# Fitting a minibinder to a Ferrovibrio monooxygenase family protein

The binder covers a patch of helices and an adjoining stretch of loop, a surface that mixes charged and nonpolar side chains. The target is an antibiotic biosynthesis monooxygenase family protein from Ferrovibrio, or possibly one domain of it. Every structure and binding effect here is computed rather than measured, and may be mistaken.

Target sequence: MTQTESPTGAAAGTATATSGILELALLDVRGKQTDAFVTALSEALPLIRRQPGCRSAELRPCMENAQRFLLLVHWNSIADHEQGFRRSDDYKRWRALLHGFYEPFPVVEHYGPSL

Starting binder, 77 residues: DEEREEIRQFLRYLRQYERYLRRRQRRRQRNNPRQLEYAIDDIEDFLEEHPPPNRRFWRYVRRALIRYRRRLRRLNP

Each mutant is built on the baseline, the best design so far, and compared with it. Residues belong to the binder unless marked as the target's.

## 1. R12H and Y17F

Q: What do R12H and Y17F do in the first helix?

A: Computed binding goes up, and both join the baseline. R12 sat against target R30, positive beside positive. H12 keeps that packing, probably with less repulsion, and hydrogen-bonds to the backbone of target Y102. F17 rests on target F105 as the tyrosine did, and Q16 and Y20 now reach that ring too. Either mutation could account for the gain.

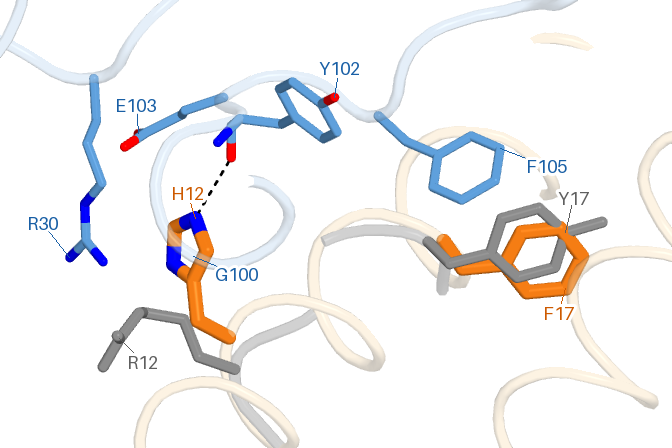
R12H and Y17F near target R30, Y102 and F105, with old side chains gray, new ones orange and target residues blue. These views use one predicted model apiece and draw its polar contacts as dashes; only those that persist from model to model count as bonds in the text.

## 2. Y20L and D45E

Q: How does Y20L fare alongside D45E?

A: Predicted affinity falls sharply, and the mutant has no reliable placement on the target. In the baseline, Y20 covers target F105 and V107, while D45 forms a salt bridge with target R95. Leucine may cover too little, or the longer acid may fit poorly.

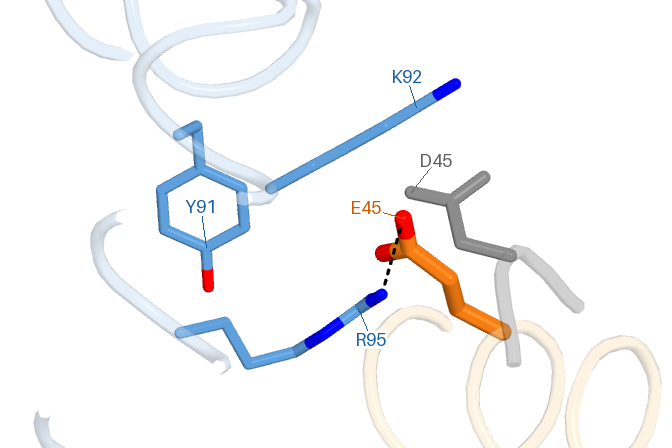
D45E beside target Y91, K92 and R95.

## 3. Q35K and E49D

Q: What follows from Q35K and E49D in the second helix?

A: The pair is strongly disfavored by the calculation, which finds no convincing complex. Q35 lies against target V107 and hydrogen-bonds to the backbone of target V108, a snug setting that may not suit a charge. E49 pairs with target R95, which aspartate might not reach.

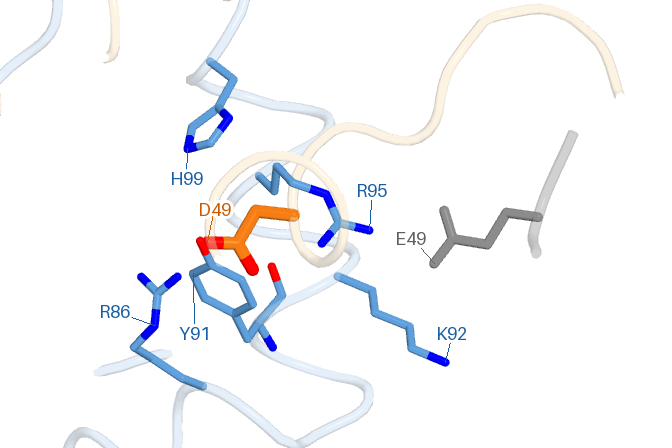
E49D overlaid on the earlier pose, near target K92 and R95.

## 4. H12Y and N32Q

Q: What happens with H12Y and the loop mutation N32Q?

A: Computed binding drops steeply, leaving the binder's position uncertain. Tyrosine may be unable to reproduce histidine's fit against target R30 and the backbone of target Y102. N32 only grazes target V108, though its replacement could also matter.

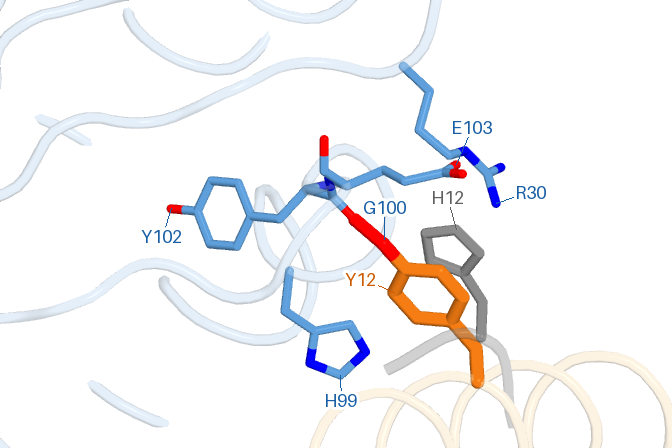
H12Y near target R30, Y102 and E103.

## 5. R23G and Y38S

Q: How do the smaller residues of R23G and Y38S perform?

A: They come out far behind in the prediction, without a dependable binding mode. Y38 nestles among target H81, E82, R86 and V108, hydrogen-bonding to target E82, and serine probably cannot fill that space. R23 merely brushes target P104, but glycine could weaken its helix.

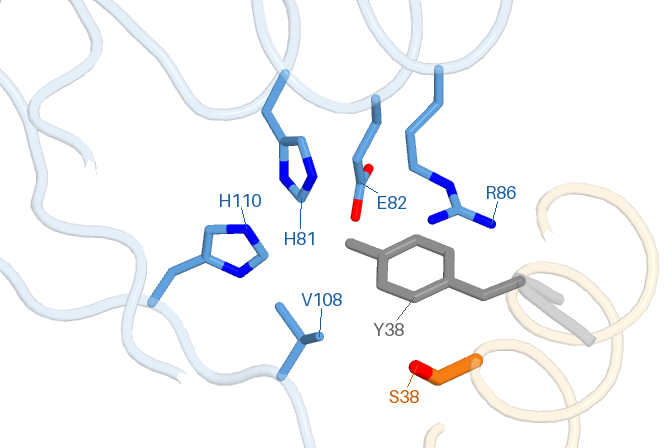
Y38S overlaid on the earlier pose, among target H81, E82, R86 and V108.

## 6. Q9G and R62N

Q: What is the effect of Q9G with R62N?

A: Predicted binding is improved, and both are carried forward. Q9 packed against target G100, which G9 only skims. Position 62, in the third helix, has no lasting target contact before or after. The contacts do not explain this gain.

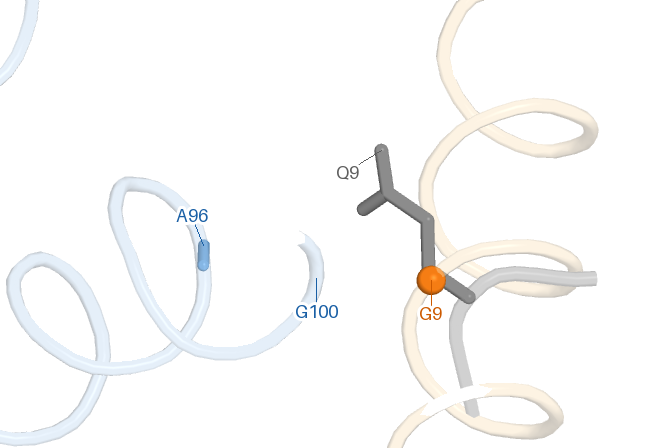
Q9G beside target A96 and G100.

## 7. Y38E and D45L

Q: Where do Y38E and D45L leave the design?

A: Predicted binding is greatly reduced, and no trustworthy arrangement emerges. Glutamate would replace the ring of Y38 with a negative charge near the acidic target E82. Leucine cannot keep D45's salt bridge to target R95. Either change could be costly.

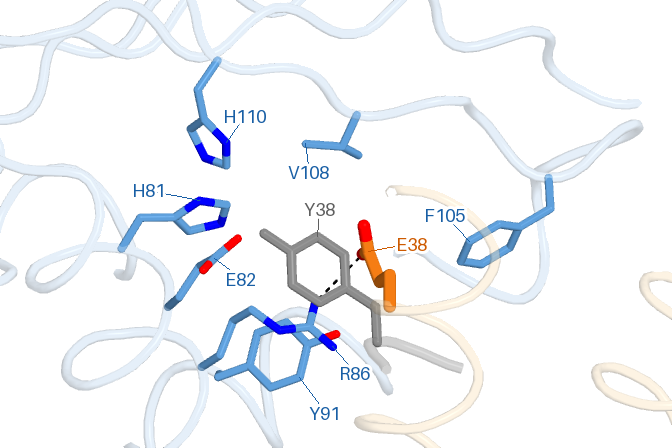
Y38E near target H81, E82, R86 and V108.

## 8. R34N and Q35R

Q: What if R34N and Q35R move an arginine along by one position?

A: Predicted affinity plunges, with no settled docking position. R34 forms a salt bridge with target E82 and leans on target H110, and asparagine lacks its charge and reach. Arginine at 35, like lysine earlier, may sit badly against target V107.

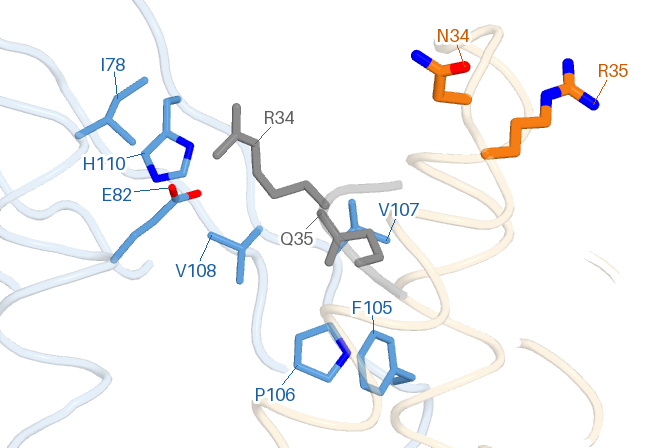
R34N and Q35R overlaid on the earlier pose, near target E82, V107, V108 and H110.

## 9. D42S and F46N

Q: How does the second helix respond to D42S and F46N?

A: Computed binding goes down heavily, and the complex is poorly defined. D42 bridges target R86 and R95 and hydrogen-bonds to target Y91, a network that neutral serine is unlikely to sustain. F46 hardly meets target R95, but a polar replacement might disturb the binder's own packing.

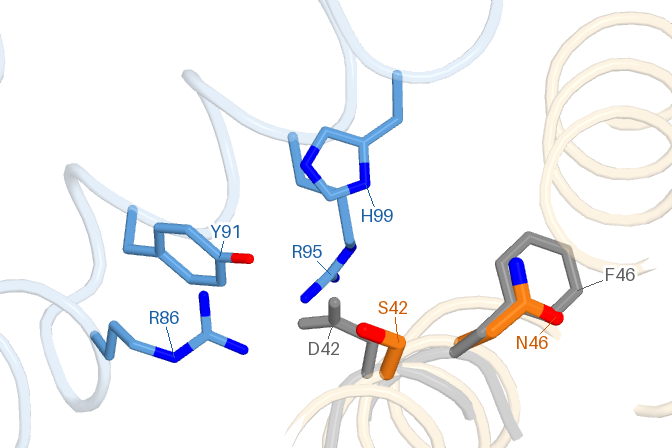
D42S and F46N overlaid on the earlier pose, near target R86, Y91 and R95.

## 10. Y13V and E49Q

Q: What comes of pairing Y13V with E49Q?

A: The calculation strongly disfavors it and cannot place the binder with confidence. Y13 spans target H99 and F105, probably too far for valine. Glutamine preserves the shape of E49 but removes the charge that pairs with target R95.

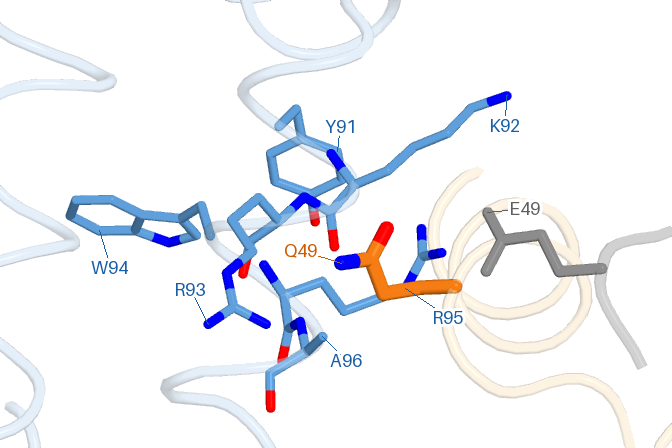
E49Q overlaid on the earlier pose, near target K92 and R95.

## 11. R8A and A39V

Q: What do R8A and A39V change?

A: This mutant comes out ahead in the prediction and becomes the baseline. A39 had no steady target contact, whereas V39 reaches target F105, and Y13 now also meets target Y102. Extra nonpolar packing plausibly helps, although R8A, with no stable contact either way, may contribute.

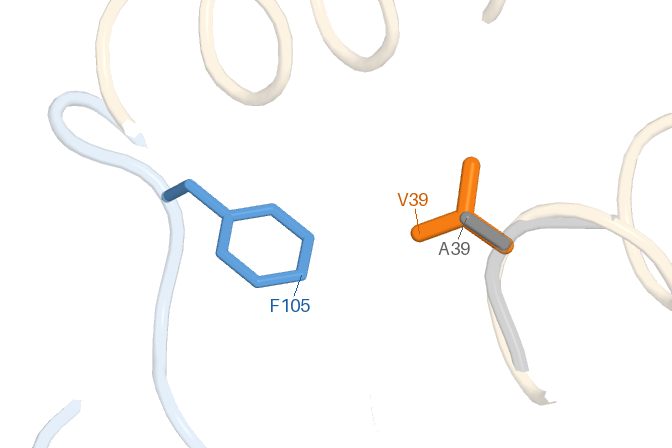
A39V beside target F105.

## 12. V39K and D42H

Q: How do V39K and D42H compare with the baseline?

A: Predicted affinity falls a long way, and no credible complex forms. Lysine would put a charge where V39 touches the nonpolar target F105. Histidine removes the negative charge between target R86 and R95. Both seem poor chemical matches.

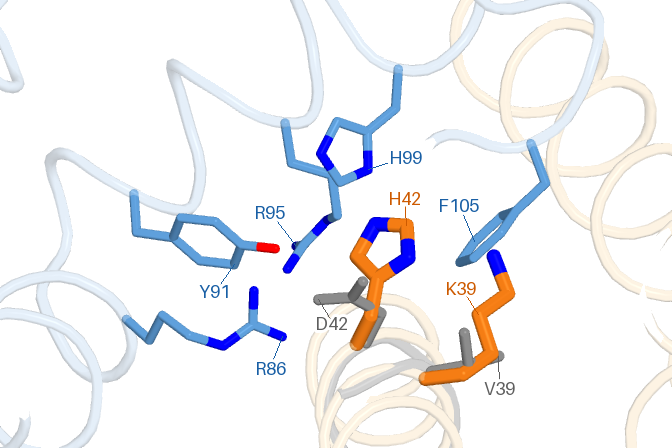
V39K and D42H overlaid on the earlier pose, near target R86, R95 and F105.

## 13. F17M and D42E

Q: What about F17M together with D42E?

A: Computed binding goes far down, with the binder's placement unresolved. Methionine stays nonpolar but lacks the ring that F17 lays on target F105. Glutamate keeps D42's charge, yet its extra length may misalign the network with target R86, Y91 and R95.

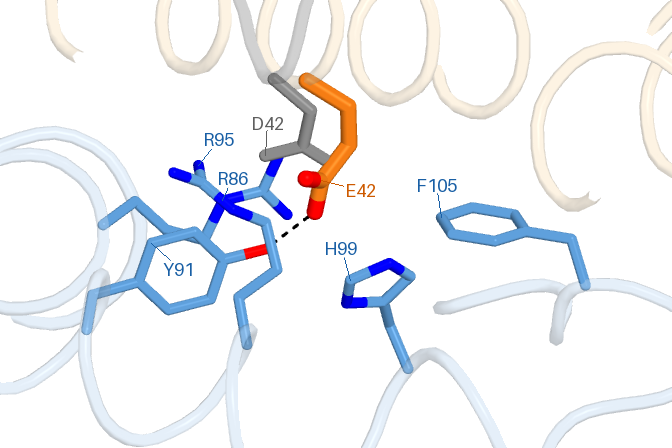
D42E near target R86, Y91 and R95.

## 14. F46I and E49D

Q: What results from F46I with E49D?

A: Predicted affinity rises, and the baseline takes both. I46 packs against target R95, which phenylalanine scarcely touched. E49 paired with target K92 and R95 in the preceding baseline, while D49 keeps only the lysine. Closer packing may compensate. Aspartate is evidently acceptable here, casting suspicion on Q35K in mutant 3, though the background differs.

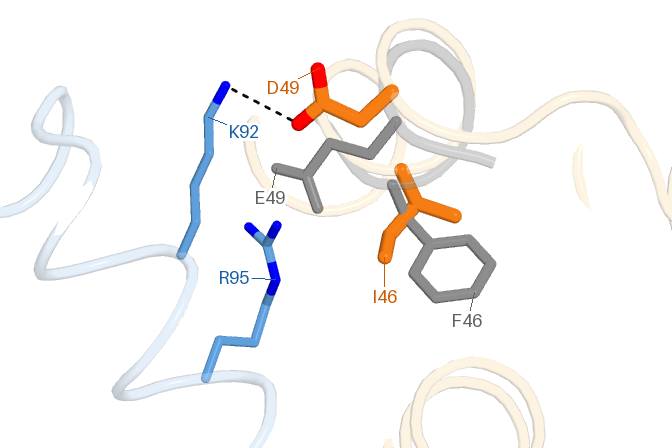
F46I and E49D beside target K92 and R95.

## 15. Y13R and Q35M

Q: How does the interface take Y13R and Q35M?

A: Predicted binding is much reduced. R13 still touches target H99 and F105 but loses target Y102. M35 adds packing on target F105 while giving up the hydrogen bond to the backbone of target V108. Elsewhere, E2's salt bridge to target R93, H12's hydrogen bond to target R30 and I46's packing on target R95 disappear, suggesting a wider loosening.

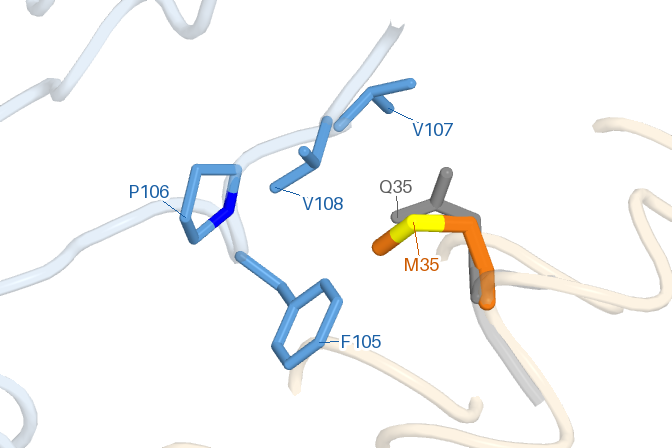
Q35M beside target F105, V107 and V108.

## 16. Q35N and N54G

Q: What does Q35N do when paired with N54G?

A: The mutant lands far behind in the prediction. N35 retains glutamine's packing and backbone hydrogen bond, and loop position 54 has no steady target contact. R34 gains packing on target E82, but E2, E6 and H12 lose contacts with target R93, A96 and E103, respectively. The cause is unclear.

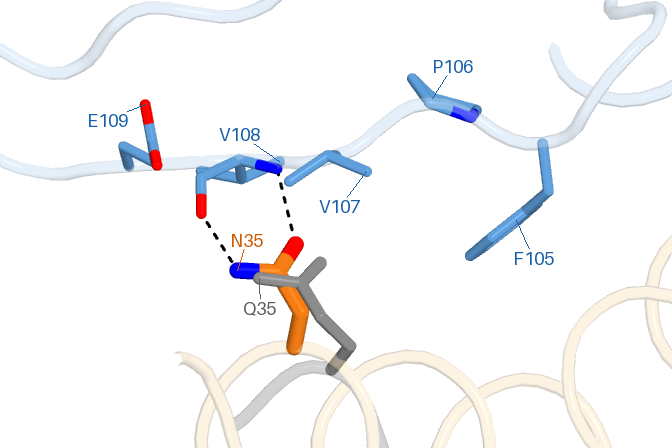
Q35N near target P106, V107 and V108.

## 17. Q35N and N76E

Q: And when Q35N is paired with N76E?

A: Predicted binding is essentially unchanged, so the baseline stays. N35 keeps the hydrogen bond to the backbone of target V108 and also touches target F105. Loop position 76 makes no lasting contact with either side chain. The shorter amide appears tolerable in this combination.

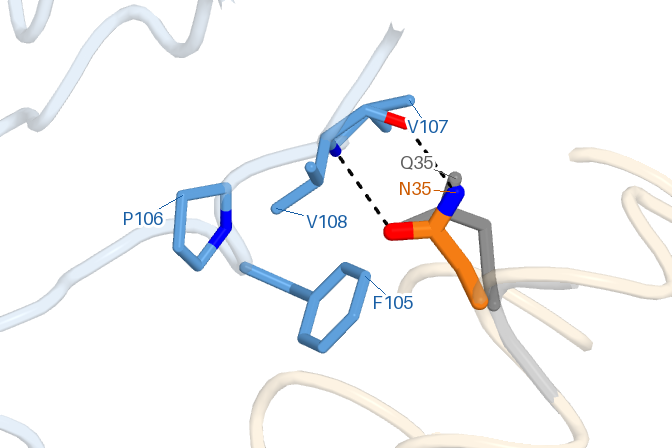
Q35N near target F105, V107 and V108.

## 18. Q35N and R28G

Q: How does Q35N fare with R28G?

A: Computed binding goes down sharply. N35 again preserves the local contacts, and loop position 28 holds none steadily, yet E2's salt bridge to target R93 is lost. Both unfavorable Q35N mutants add a loop glycine, so flexibility may be responsible, but the contacts cannot establish that.

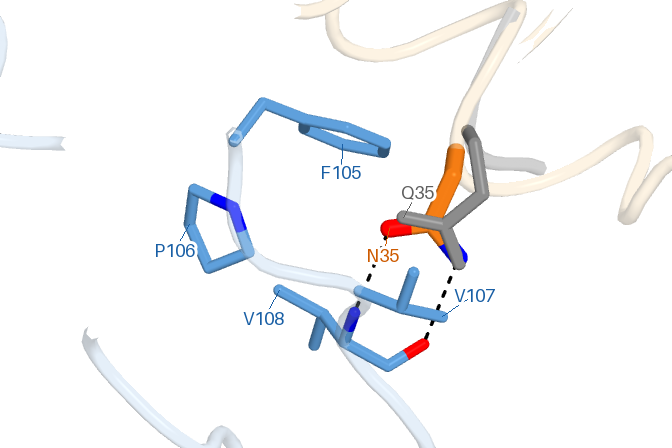
Q35N beside target F105, P106, V107 and V108.

## 19. F17M and Y38I

Q: What is the outcome of F17M with Y38I?

A: It is heavily disfavored by the calculation, with no well-defined complex. Position 17 again loses its ring against target F105. Isoleucine can neither hydrogen-bond to target E82 through its side chain nor, probably, fill tyrosine's space. Their separate costs are unknown.

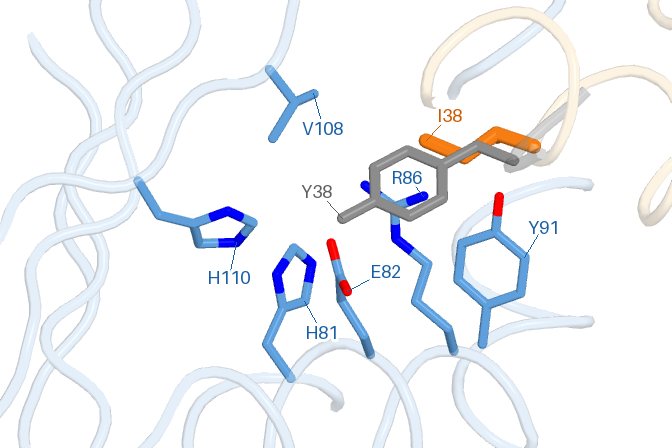
Y38I among target H81, E82, R86 and V108.

## The best design and what the target wants

Mutant 14 is the best overall, with a confidently modelled interface and predicted binding far above the start. It carries R8A, Q9G, R12H, Y17F, A39V, F46I, E49D and R62N.

Final binder: DEEREEIAGFLHYLRQFERYLRRRQRRRQRNNPRQLEYVIDDIEDILEDHPPPNRRFWRYVNRALIRYRRRLRRLNP

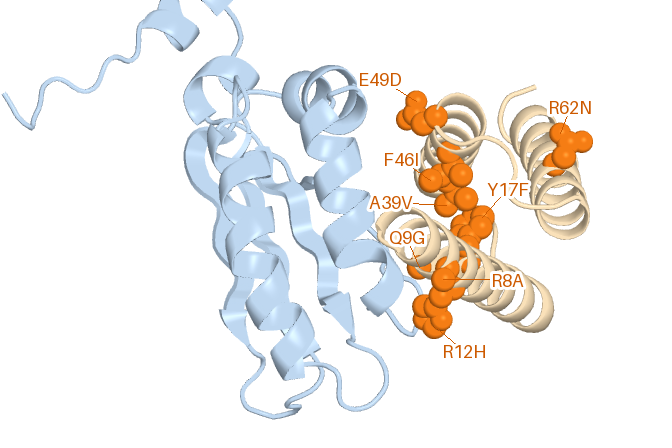
The final complex, with the target pale blue, the binder pale orange and side chains that differ from the start as orange spheres.

Because mutations came in pairs, preferences at single positions are inferences. The predictions favor a nonpolar cluster around target F105, built from aromatic Y13, F17 and Y20 and the compact V39. Nearby, they favor histidine at 12 beside target R30, and a neutral amide at 35 that hydrogen-bonds to the backbone of target V108.

Along the target's helices, they favor R34 opposite target E82, and Y38 for both its ring and its hydrogen bond. Acids at 42, 45 and 49 complement target R86, R95 and K92, with aspartate the preferred length at 42 and I46 packing alongside.

The predictions argue against replacing the interface aromatics, placing positive charge at 35 or 39, neutralizing those acids and, more tentatively, adding glycine to the binder's loops.